Interviewer: The target is a peptidase inhibitor family I36 protein, or possibly one domain of it: MRLRAAATTAVFAALLTAVAPTATAEPTTPHVATPPGRICFWTKPGMMGQSWCYGPPGYAEAENGTQRNAYSFESRYNGTVYAISYGAGSSCVYREIRGDDYDENWTAWATKLDGVSHETMGCEPG

The starting binder is a nanobody: QVQLVESGGGLVQPGGSLRLSCVDSRSILNAYSINWYRQAPGKERELVAALTRSGFPLYADSVKGRFTISRDNAKNTVYLQMRDLKPEDTAVYYCNLLSSSSGSKDPWGQGTQVTVSS

A model of the two together, with the target as the first chain:
Amino acid sequence: MRLRAAATTAVFAALLTAVAPTATAEPTTPHVATPPGRICFWTKPGMMGQSWCYGPPGYAEAENGTQRNAYSFESRYNGTVYAISYGAGSSCVYREIRGDDYDENWTAWATKLDGVSHETMGCEPG
Amino acid sequence: QVQLVESGGGLVQPGGSLRLSCVDSRSILNAYSINWYRQAPGKERELVAALTRSGFPLYADSVKGRFTISRDNAKNTVYLQMRDLKPEDTAVYYCNLLSSSSGSKDPWGQGTQVTVSS
């Protein structure tokens, strides 16, 4: 007399639960490494799409399709720079970017980015 | 090799005016942001003004309202019009190009001396 059939059906339920541990969030890091000393911007969230990288010093206008179209950024510069947005007349605003700063979904500034400077350039915080 | 040449500096009294010129032999001024810097003795070089490729002007706080940057593409020249000059504006002034895509900077030129003497 062999009573073995009931134990095998429980094994399938255990296997399904073992496949479900995808709840651990992966660290969100860019696959394309931002060069040391640079601040990079991407046209899509999550450091995806076209990119442009700024290196201090000076002012540079955003390139490679990232002007007014930068949905993520990452800084690997050991210092502060300022994202600049032009306003009406000669007005402008800035967003401070510190050396450990990043945003994988930069919706607040995605359509505002015009360029980057290592100085505030007489702009107001915005 | 130096590609940008600064000129127009001189000695002026406080409250006076000067117009600096930055001439580019490569005819590429409209392809890059043009930055003006200055360096006083014993100090680091500081960014003073920039003119974007789209022609938007930016200024450091210390000069905003007194300096005006502009470009004349027909002459391959960027100007820095300085008004209401102060002794603290005394420095050698340099222009330079910055493009992140090239990753390179031009060598610094000779610059042009501005001296504001009370």
């Amino acid at each position: 007399m062999r009573l073995r059939a009931a134990a095998t059906t429980a094994v399938f339920a255990a296997l399904l639960t073992a496949v479900a541990p995808t709840a651990t969030a992966e660290p969100t890091t860019p696959h394309v490494a931002t060069p040391p000393g640079r601040i990079c911007f991407w046209t899509k969230p999550g450091m995806m799409g076209q990119s442009w990288c700024y290196g201090p010093p000076g002012y540079a206008e955003a390139e490679n399709g990232t002007q007014r179209n930068a949905y993520s950024f990452e800084s690997r510069y050991n210092g502060t720079v300022y994202a600049i947005s032009y306003g009406a007349g000669s007005s402008c605003v800035y967003r401070e970017i510190r050396g450990d700063d990043y945003d994988e979904n930069w919706t607040a500034w995605a359509t505002k980015l015009d360029g980057v400077s290592h100085e505030t350039m007489g702009c107001e915080p915005g | 090799q130096v590609q940008l040449v600064e000129s127009g500096g001189g000695l002026v009294q406080p409250g006076g005016s000067l117009r600096l010129s930055c001439v580019d032999s490569r005819s590429i001024l409209n392809a890059y942001s043009i930055n003006w810097y200055r360096q006083a003795p014993g100090k680091e070089r500081e960014l003073v003004a920039a003119l974007t490729r789209s022609g938007f002007p930016l200024y450091a706080d210390s000069v905003k309202g007194r300096f005006t940057i502009s470009r004349d593409n027909a002459k391959n020249t960027v100007y820095l019009q300085m008004r209401d000059l102060k002794p603290e504006d005394t420095a050698v002034y340099y222009c330079n190009l910055l493009s992140s895509s090239s990753g390179s900077k031009d060598p610094w030129g000779q610059g042009t001396q501005v001296t504001v003497s009370s």

With residues numbered sequentially along each chain rather than by an antibody scheme, how does it sit?

Designer: Nothing here is measured in a lab; structures and outcomes alike are computed. The nanobody lies across the target's strand from Tyr59 to Glu61. Binder residues Ser33, Ala50, Thr52 and Leu58 surround the target's Tyr59, whose backbone hydrogen bonds to the binder's Asn35. In CDR2, Arg53 forms a salt bridge with target Glu61, and Phe56 rests on target Tyr86 and Ser90. The framework reaches the target's C-terminal loop, while CDR3 touches target Pro57 and Ala60.

Interviewer: Taking that as the reference, what does Ser33Thr in CDR1 do?

Designer: The mutant ranks higher and becomes the reference. Threonine stays against the target's Tyr59 but gives up serine's hydrogen bond to the target's Glu61 backbone. The binder's Tyr37 now meets target Gly58, including a backbone hydrogen bond, while binder Thr52 and Arg53 each lose a contact. The added methyl may seat the binder a little differently.

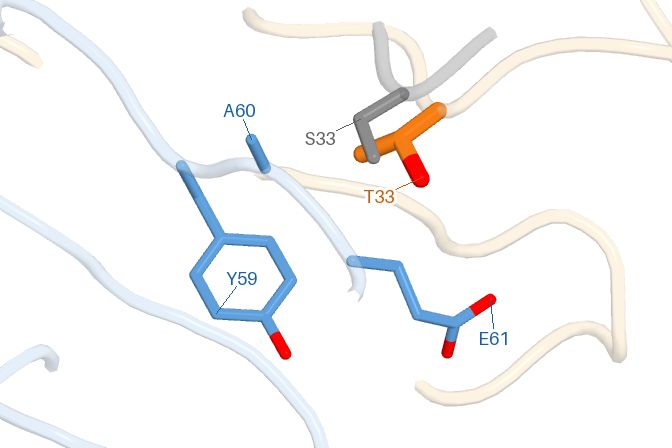
Ser33Thr beside target Tyr59, Ala60 and Glu61, with the old side chain gray, the new one orange and the target's residues blue. Each close-up shows one of several predicted models, with close polar atoms joined by dashes; some don't hold up in repeat predictions, and the text doesn't count them.

Interviewer: And Thr33Val at the same position?

Designer: The ranking hardly moves, so threonine stays. Valine has nearly the same shape and also leans on target Tyr59. The binder's Tyr37 loses its hold on target Gly58, while its Arg53 gains a salt bridge to target Glu63. A branched side chain seems to matter more here than a hydroxyl.

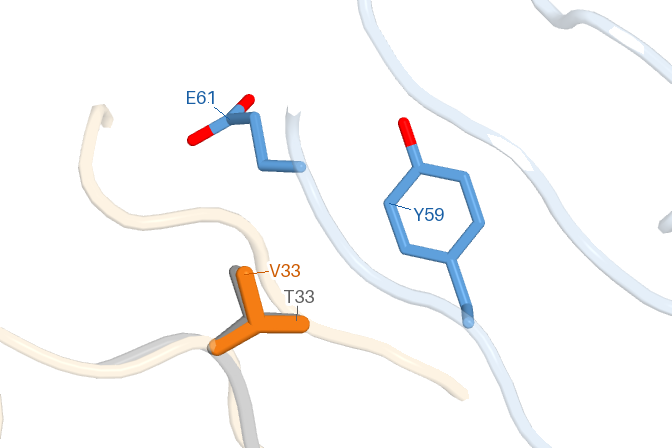
Thr33Val with target Tyr59 and Glu61.

Interviewer: What about Phe56Leu, in CDR2?

Designer: It is predicted to bind worse. Phenylalanine spans the target's Tyr86 and Ser90, whereas leucine reaches only Tyr86, and the bond from binder Tyr37 to target Gly58 also goes. Leucine probably covers less of this surface than a flat ring, with no polar group to compensate.

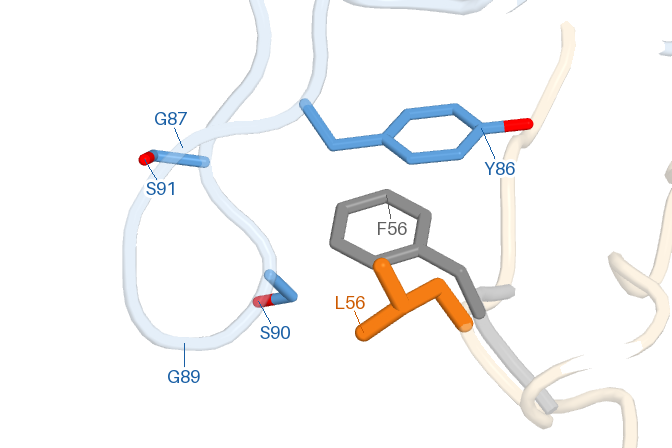
Phe56Leu near target Tyr86, Gly89 and Ser90.

Interviewer: How does Pro57Thr fare, next door?

Designer: The modelled interface improves, and this is the new reference. The contacts don't explain why: proline only grazes target Ser90, threonine has no stable partner, and binder Tyr37 and Thr52 each lose an interaction. Removing proline's backbone constraint might let CDR2 settle more comfortably, but that is a guess.

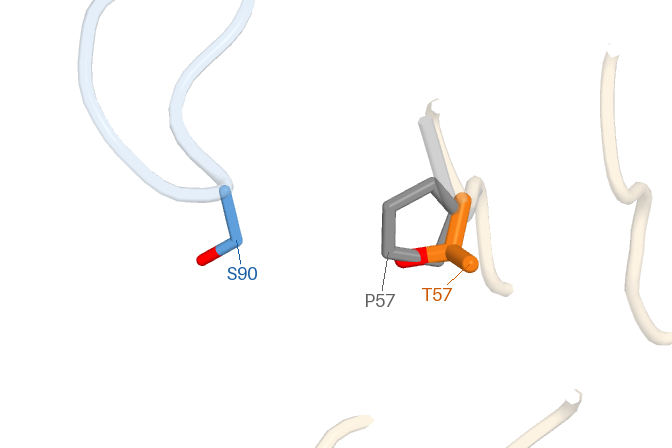
Pro57Thr and target Ser90.

Interviewer: Turning to CDR3, what comes of Ser101Gln?

Designer: There is no appreciable change in rank, and serine stays. It merely brushes the target's Trp52, Cys53 and Glu63, and glutamine brushes only Glu63. At this edge of the interface, the longer polar side chain finds no firm partner.

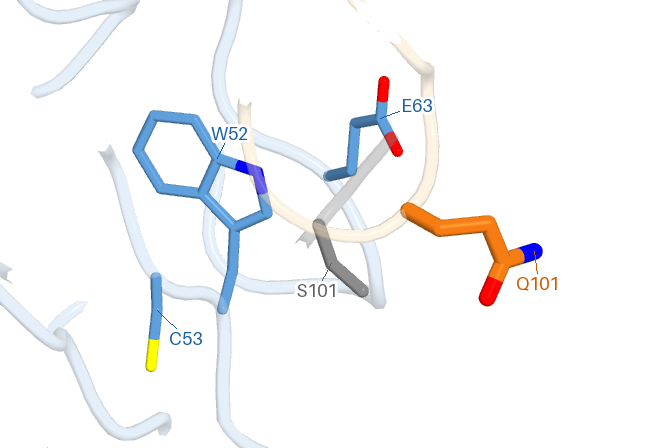
Ser101Gln near target Trp52, Cys53 and Glu63.

Interviewer: Suppose Leu58Ile + Ser101Leu are made together?

Designer: That mutant is predicted to bind far more weakly. Isoleucine keeps leucine's contacts with target Tyr59 and Met121, and Leu101 touches nothing consistently. However, the binder's own Tyr59 loses its backbone hydrogen bond with target Gly122. Isoleucine branches close to the main chain and could disturb that neighbouring bond, though the pair doesn't show which substitution is responsible.

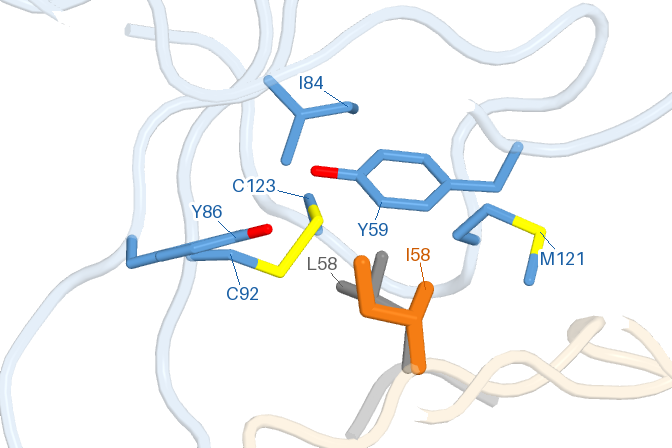
Leu58Ile among target Tyr59, Tyr86, Cys92 and Met121.

Interviewer: What happens with Ala50Trp?

Designer: The modelled interface deteriorates sharply. This CDR2 alanine sits directly against the target's Tyr59, and with tryptophan the prediction finds no reliable arrangement of the complex. There are no new contacts to interpret, but the likely cause is too little room for a double ring.

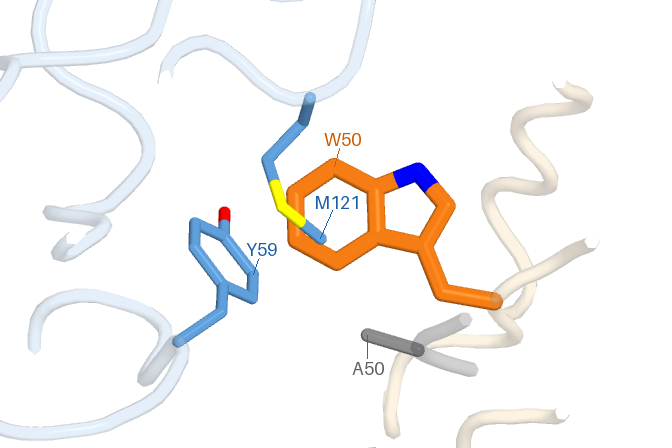
Ala50Trp with target Tyr59 and Met121.

Interviewer: Does Ser101Glu make a difference?

Designer: It ranks about level with the reference, which stands. Where serine skims three target residues, glutamate skims only Cys53. Binder Arg53 picks up the salt bridge to target Glu63, but the new negative charge has no partner of its own.

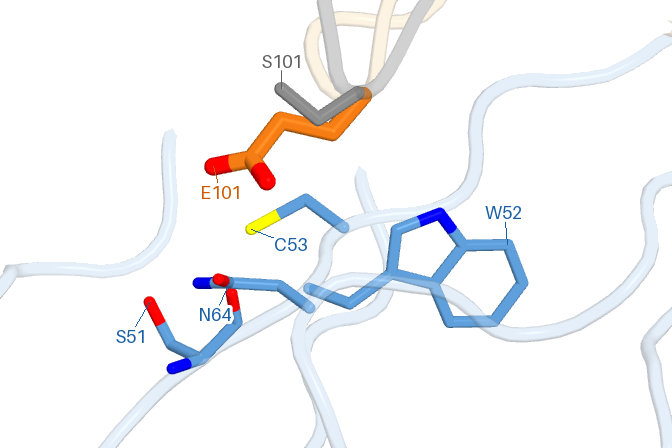
Ser101Glu near target Trp52, Cys53 and Asn64.

Interviewer: And Phe56Met?

Designer: This mutant ranks lower. Methionine preserves the contacts with target Tyr86 and Ser90, so reaching both is apparently not enough; a flexible, nonpolar chain may cover them less well than a ring. Elsewhere, binder Lys105 leaves target Pro57, and binder Glu46 comes close to target Glu119, bringing like charges together.

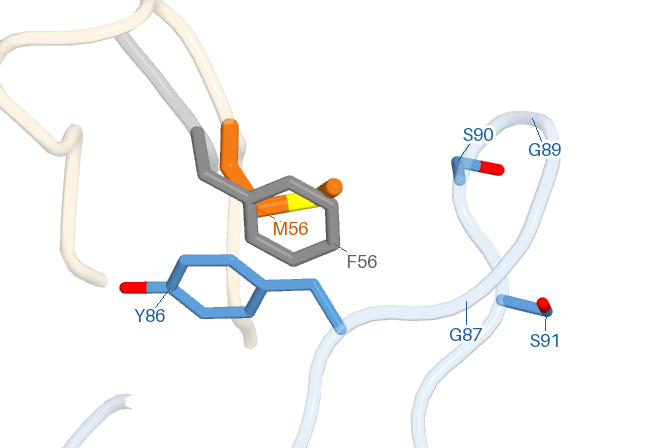
Phe56Met beside target Tyr86, Gly89 and Ser90.

Interviewer: What is the effect of Thr52Ile, also in CDR2?

Designer: Predicted binding is much worse. Threonine lies against target Tyr59 and Glu61; isoleucine keeps Tyr59 but trades Glu61 for Tyr86. The losses spread, with binder Thr33, Leu98 and Lys105 parting from target Tyr59, Ala60 and Pro57 respectively. Binder Glu46 again nears target Glu119. I infer that the extra bulk shifts the binder off its seat.

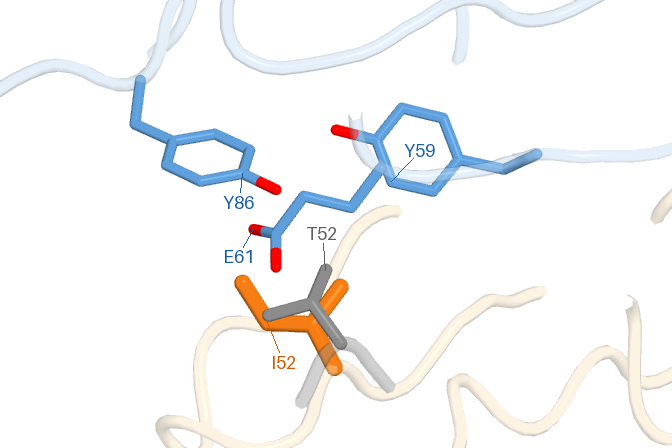
Thr52Ile with target Tyr59, Glu61 and Tyr86.

Interviewer: What about Leu98Tyr, in CDR3?

Designer: It is predicted to bind more tightly and takes over as the reference. Leucine rests on target Ala60 alone. Tyrosine keeps that contact, adds one with target Tyr54 and hydrogen bonds to the target's Gly55 backbone. There seems to be space here for a ring, with a polar partner waiting at its tip.

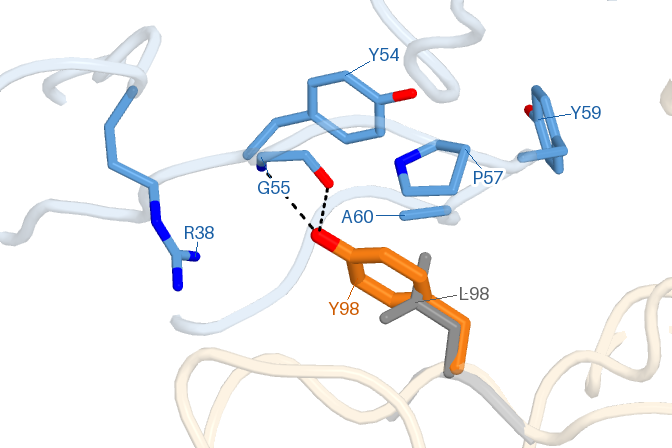
Leu98Tyr near target Tyr54, Gly55 and Ala60.

Interviewer: How does Ala50Val compare?

Designer: The rank is essentially unchanged, so alanine remains. Valine touches target Tyr59 just as alanine does. Binder Ser100 loses a hydrogen bond to target Trp52, while binder Arg53 gains its bridge to target Glu63. The site appears to accept a modest enlargement, though nothing like tryptophan.

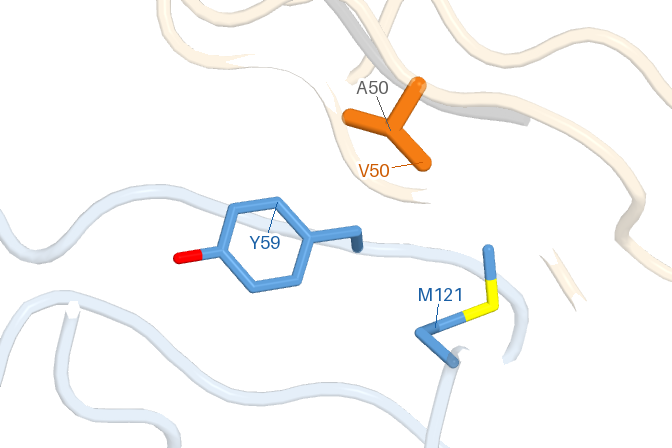
Ala50Val with target Tyr59 and Met121.

Interviewer: And a positive charge, with Ser101Arg?

Designer: It ties with the reference, near enough, and isn't kept. Neither serine nor arginine holds a lasting contact with the target here. With glutamine and glutamate also neutral, this side chain probably faces mostly solvent.

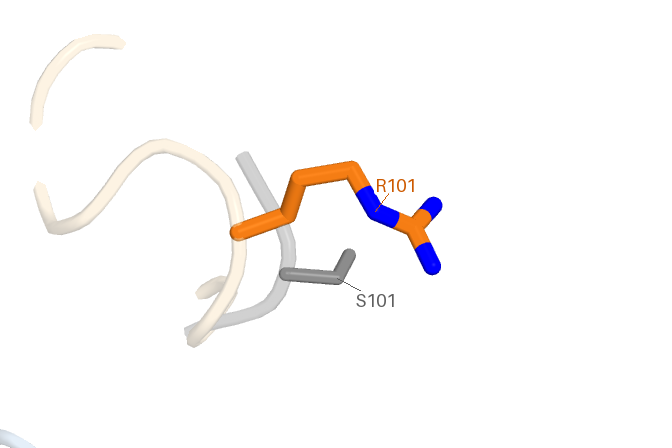
Ser101Arg, with no target residue near enough to draw.

Interviewer: What does Phe56Lys do?

Designer: Predicted binding holds steady, and phenylalanine stays. Lysine lies along target Tyr86 and loses Ser90, but it hydrogen bonds to the target's Gly89 backbone. Binder Ser100 also gains a bond to target Arg38. Unlike leucine or methionine, lysine has a hydrogen bond donor at its tip, which may make up for the missing ring.

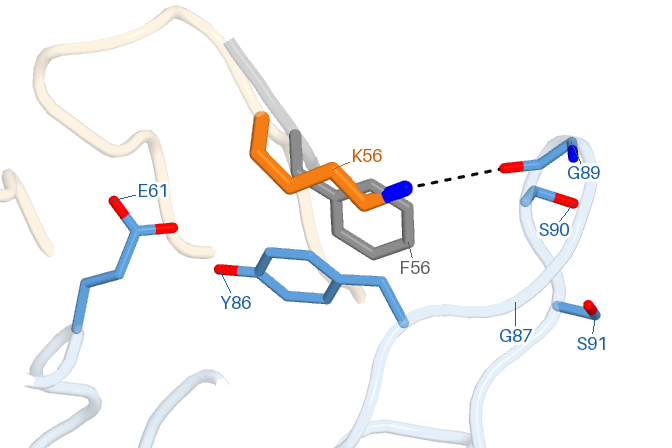
Phe56Lys near target Tyr86, Gly89 and Ser90.

Interviewer: What follows from Ser100Gly, in CDR3?

Designer: The mutant ranks about the same and isn't adopted. Serine hydrogen bonds to target Trp52 and Glu63, whereas glycine scarcely reaches Glu63. The backbone of binder Ser102 finds target Arg38 instead. Either serine's bonds contribute little or the loop compensates for them.

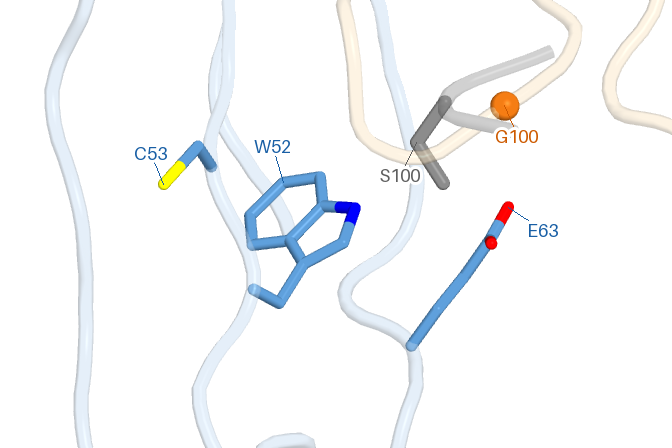
Ser100Gly near target Trp52, Cys53 and Glu63.

Interviewer: How about Thr33Val + Phe56Arg?

Designer: Together they leave the ranking much as it was, so the reference stands. Valine keeps target Tyr59 and adds Glu61. Arginine keeps target Tyr86 and exchanges the Ser90 contact for hydrogen bonds to the backbone of target Gly87, Gly89 and Ser91. Since valine alone was neutral earlier, arginine looks like an even trade for phenylalanine. New hydrogen bonds need not bring a gain, as they replace bonds to water.

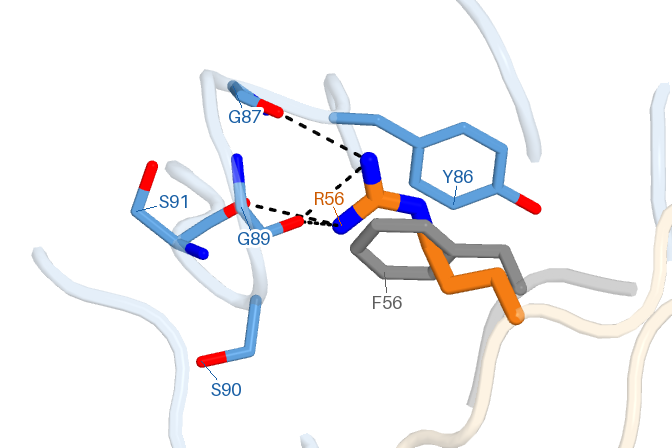
Phe56Arg with target Tyr86, Gly87, Gly89 and Ser91.

Interviewer: And Asn35Leu, in CDR1?

Designer: It ranks far lower. Both side chains fit against target Gly58 and Tyr59, but only asparagine can hydrogen bond to that tyrosine's backbone. Binder Ser100 also swaps its bond to target Trp52 for one to Arg38. As the two side chains are similar in size, the likely cost is a buried backbone group left without a partner.

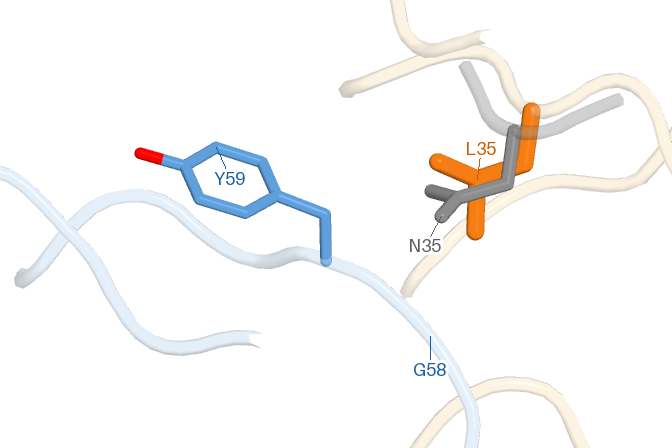
Asn35Leu against target Gly58 and Tyr59.

Interviewer: What do Thr52Ala + Phe56Arg give?

Designer: The pair is predicted to bind better and becomes the reference. Alanine still touches target Glu61, but drops threonine's hydrogen bond to it and the contact with target Tyr59. Arginine lies on target Tyr86 and bonds to the backbone of Gly89 and Ser91. Around them, binder Ser54 bonds to target Glu61, binder Arg53 bridges to target Glu63, and binder Leu58 reaches target Tyr86. A smaller residue at 52 may let CDR2 move closer, which would fit isoleucine's poor showing. Alanine never appears alone, though, so the credit belongs to the pair.

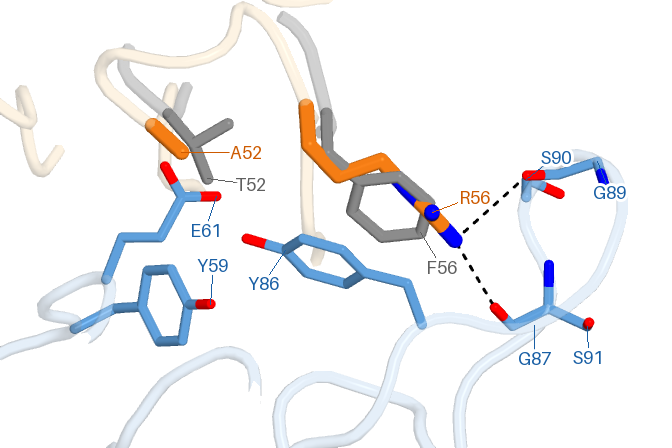
Thr52Ala + Phe56Arg among target Tyr59, Glu61, Tyr86, Gly89 and Ser91.

Interviewer: Which design is best overall?

Designer: That last one, carrying Ser33Thr + Thr52Ala + Phe56Arg + Pro57Thr + Leu98Tyr. It ranks far higher than the start, and its interface is predicted with confidence, though real binding remains unknown.

Its sequence is: QVQLVESGGGLVQPGGSLRLSCVDSRSILNAYTINWYRQAPGKERELVAALARSGRTLYADSVKGRFTISRDNAKNTVYLQMRDLKPEDTAVYYCNLYSSSSGSKDPWGQGTQVTVSS

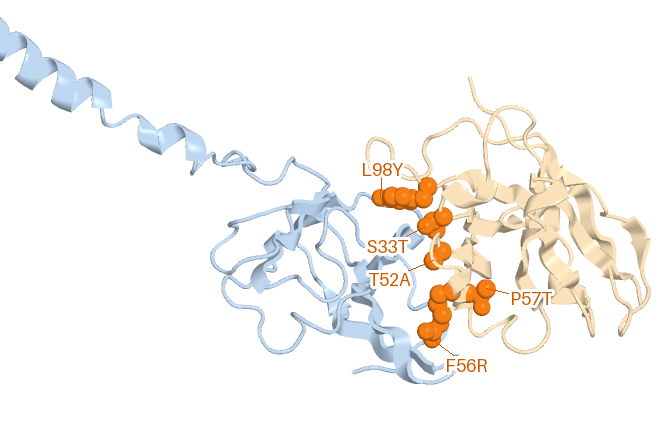
The whole final complex, with the target pale blue, the binder pale orange and the side chains that differ from the start as orange spheres.

Interviewer: So what does this target want from a binder?

Designer: The predictions favor a close fit around the target's Tyr59. On the binder, that means a small branched residue at 33, alanine or valine at 50, and asparagine at 35 to pair with the target's backbone. Binder Leu47 and Leu58 cover target Met121, and binder Tyr59 and Lys64 bond to target Gly122, all worth preserving.

Further out, they favor tyrosine at binder position 98, reaching target Tyr54 and Gly55, and threonine over proline at 57. Binder position 56 suits either phenylalanine or a long, positively charged side chain that lies on target Tyr86 and bonds to the backbone of the loop beyond, with arginine doing best alongside alanine at 52. Position 100 tolerates glycine, and 101 accepts polar residues of either charge.

They disfavor tryptophan at 50, isoleucine at 52, leucine at 35, leucine or methionine at 56, and the combination of isoleucine at 58 with leucine at 101. Near the target's Tyr59, the modelled interface has little tolerance for much added bulk or for losing asparagine's hydrogen bond.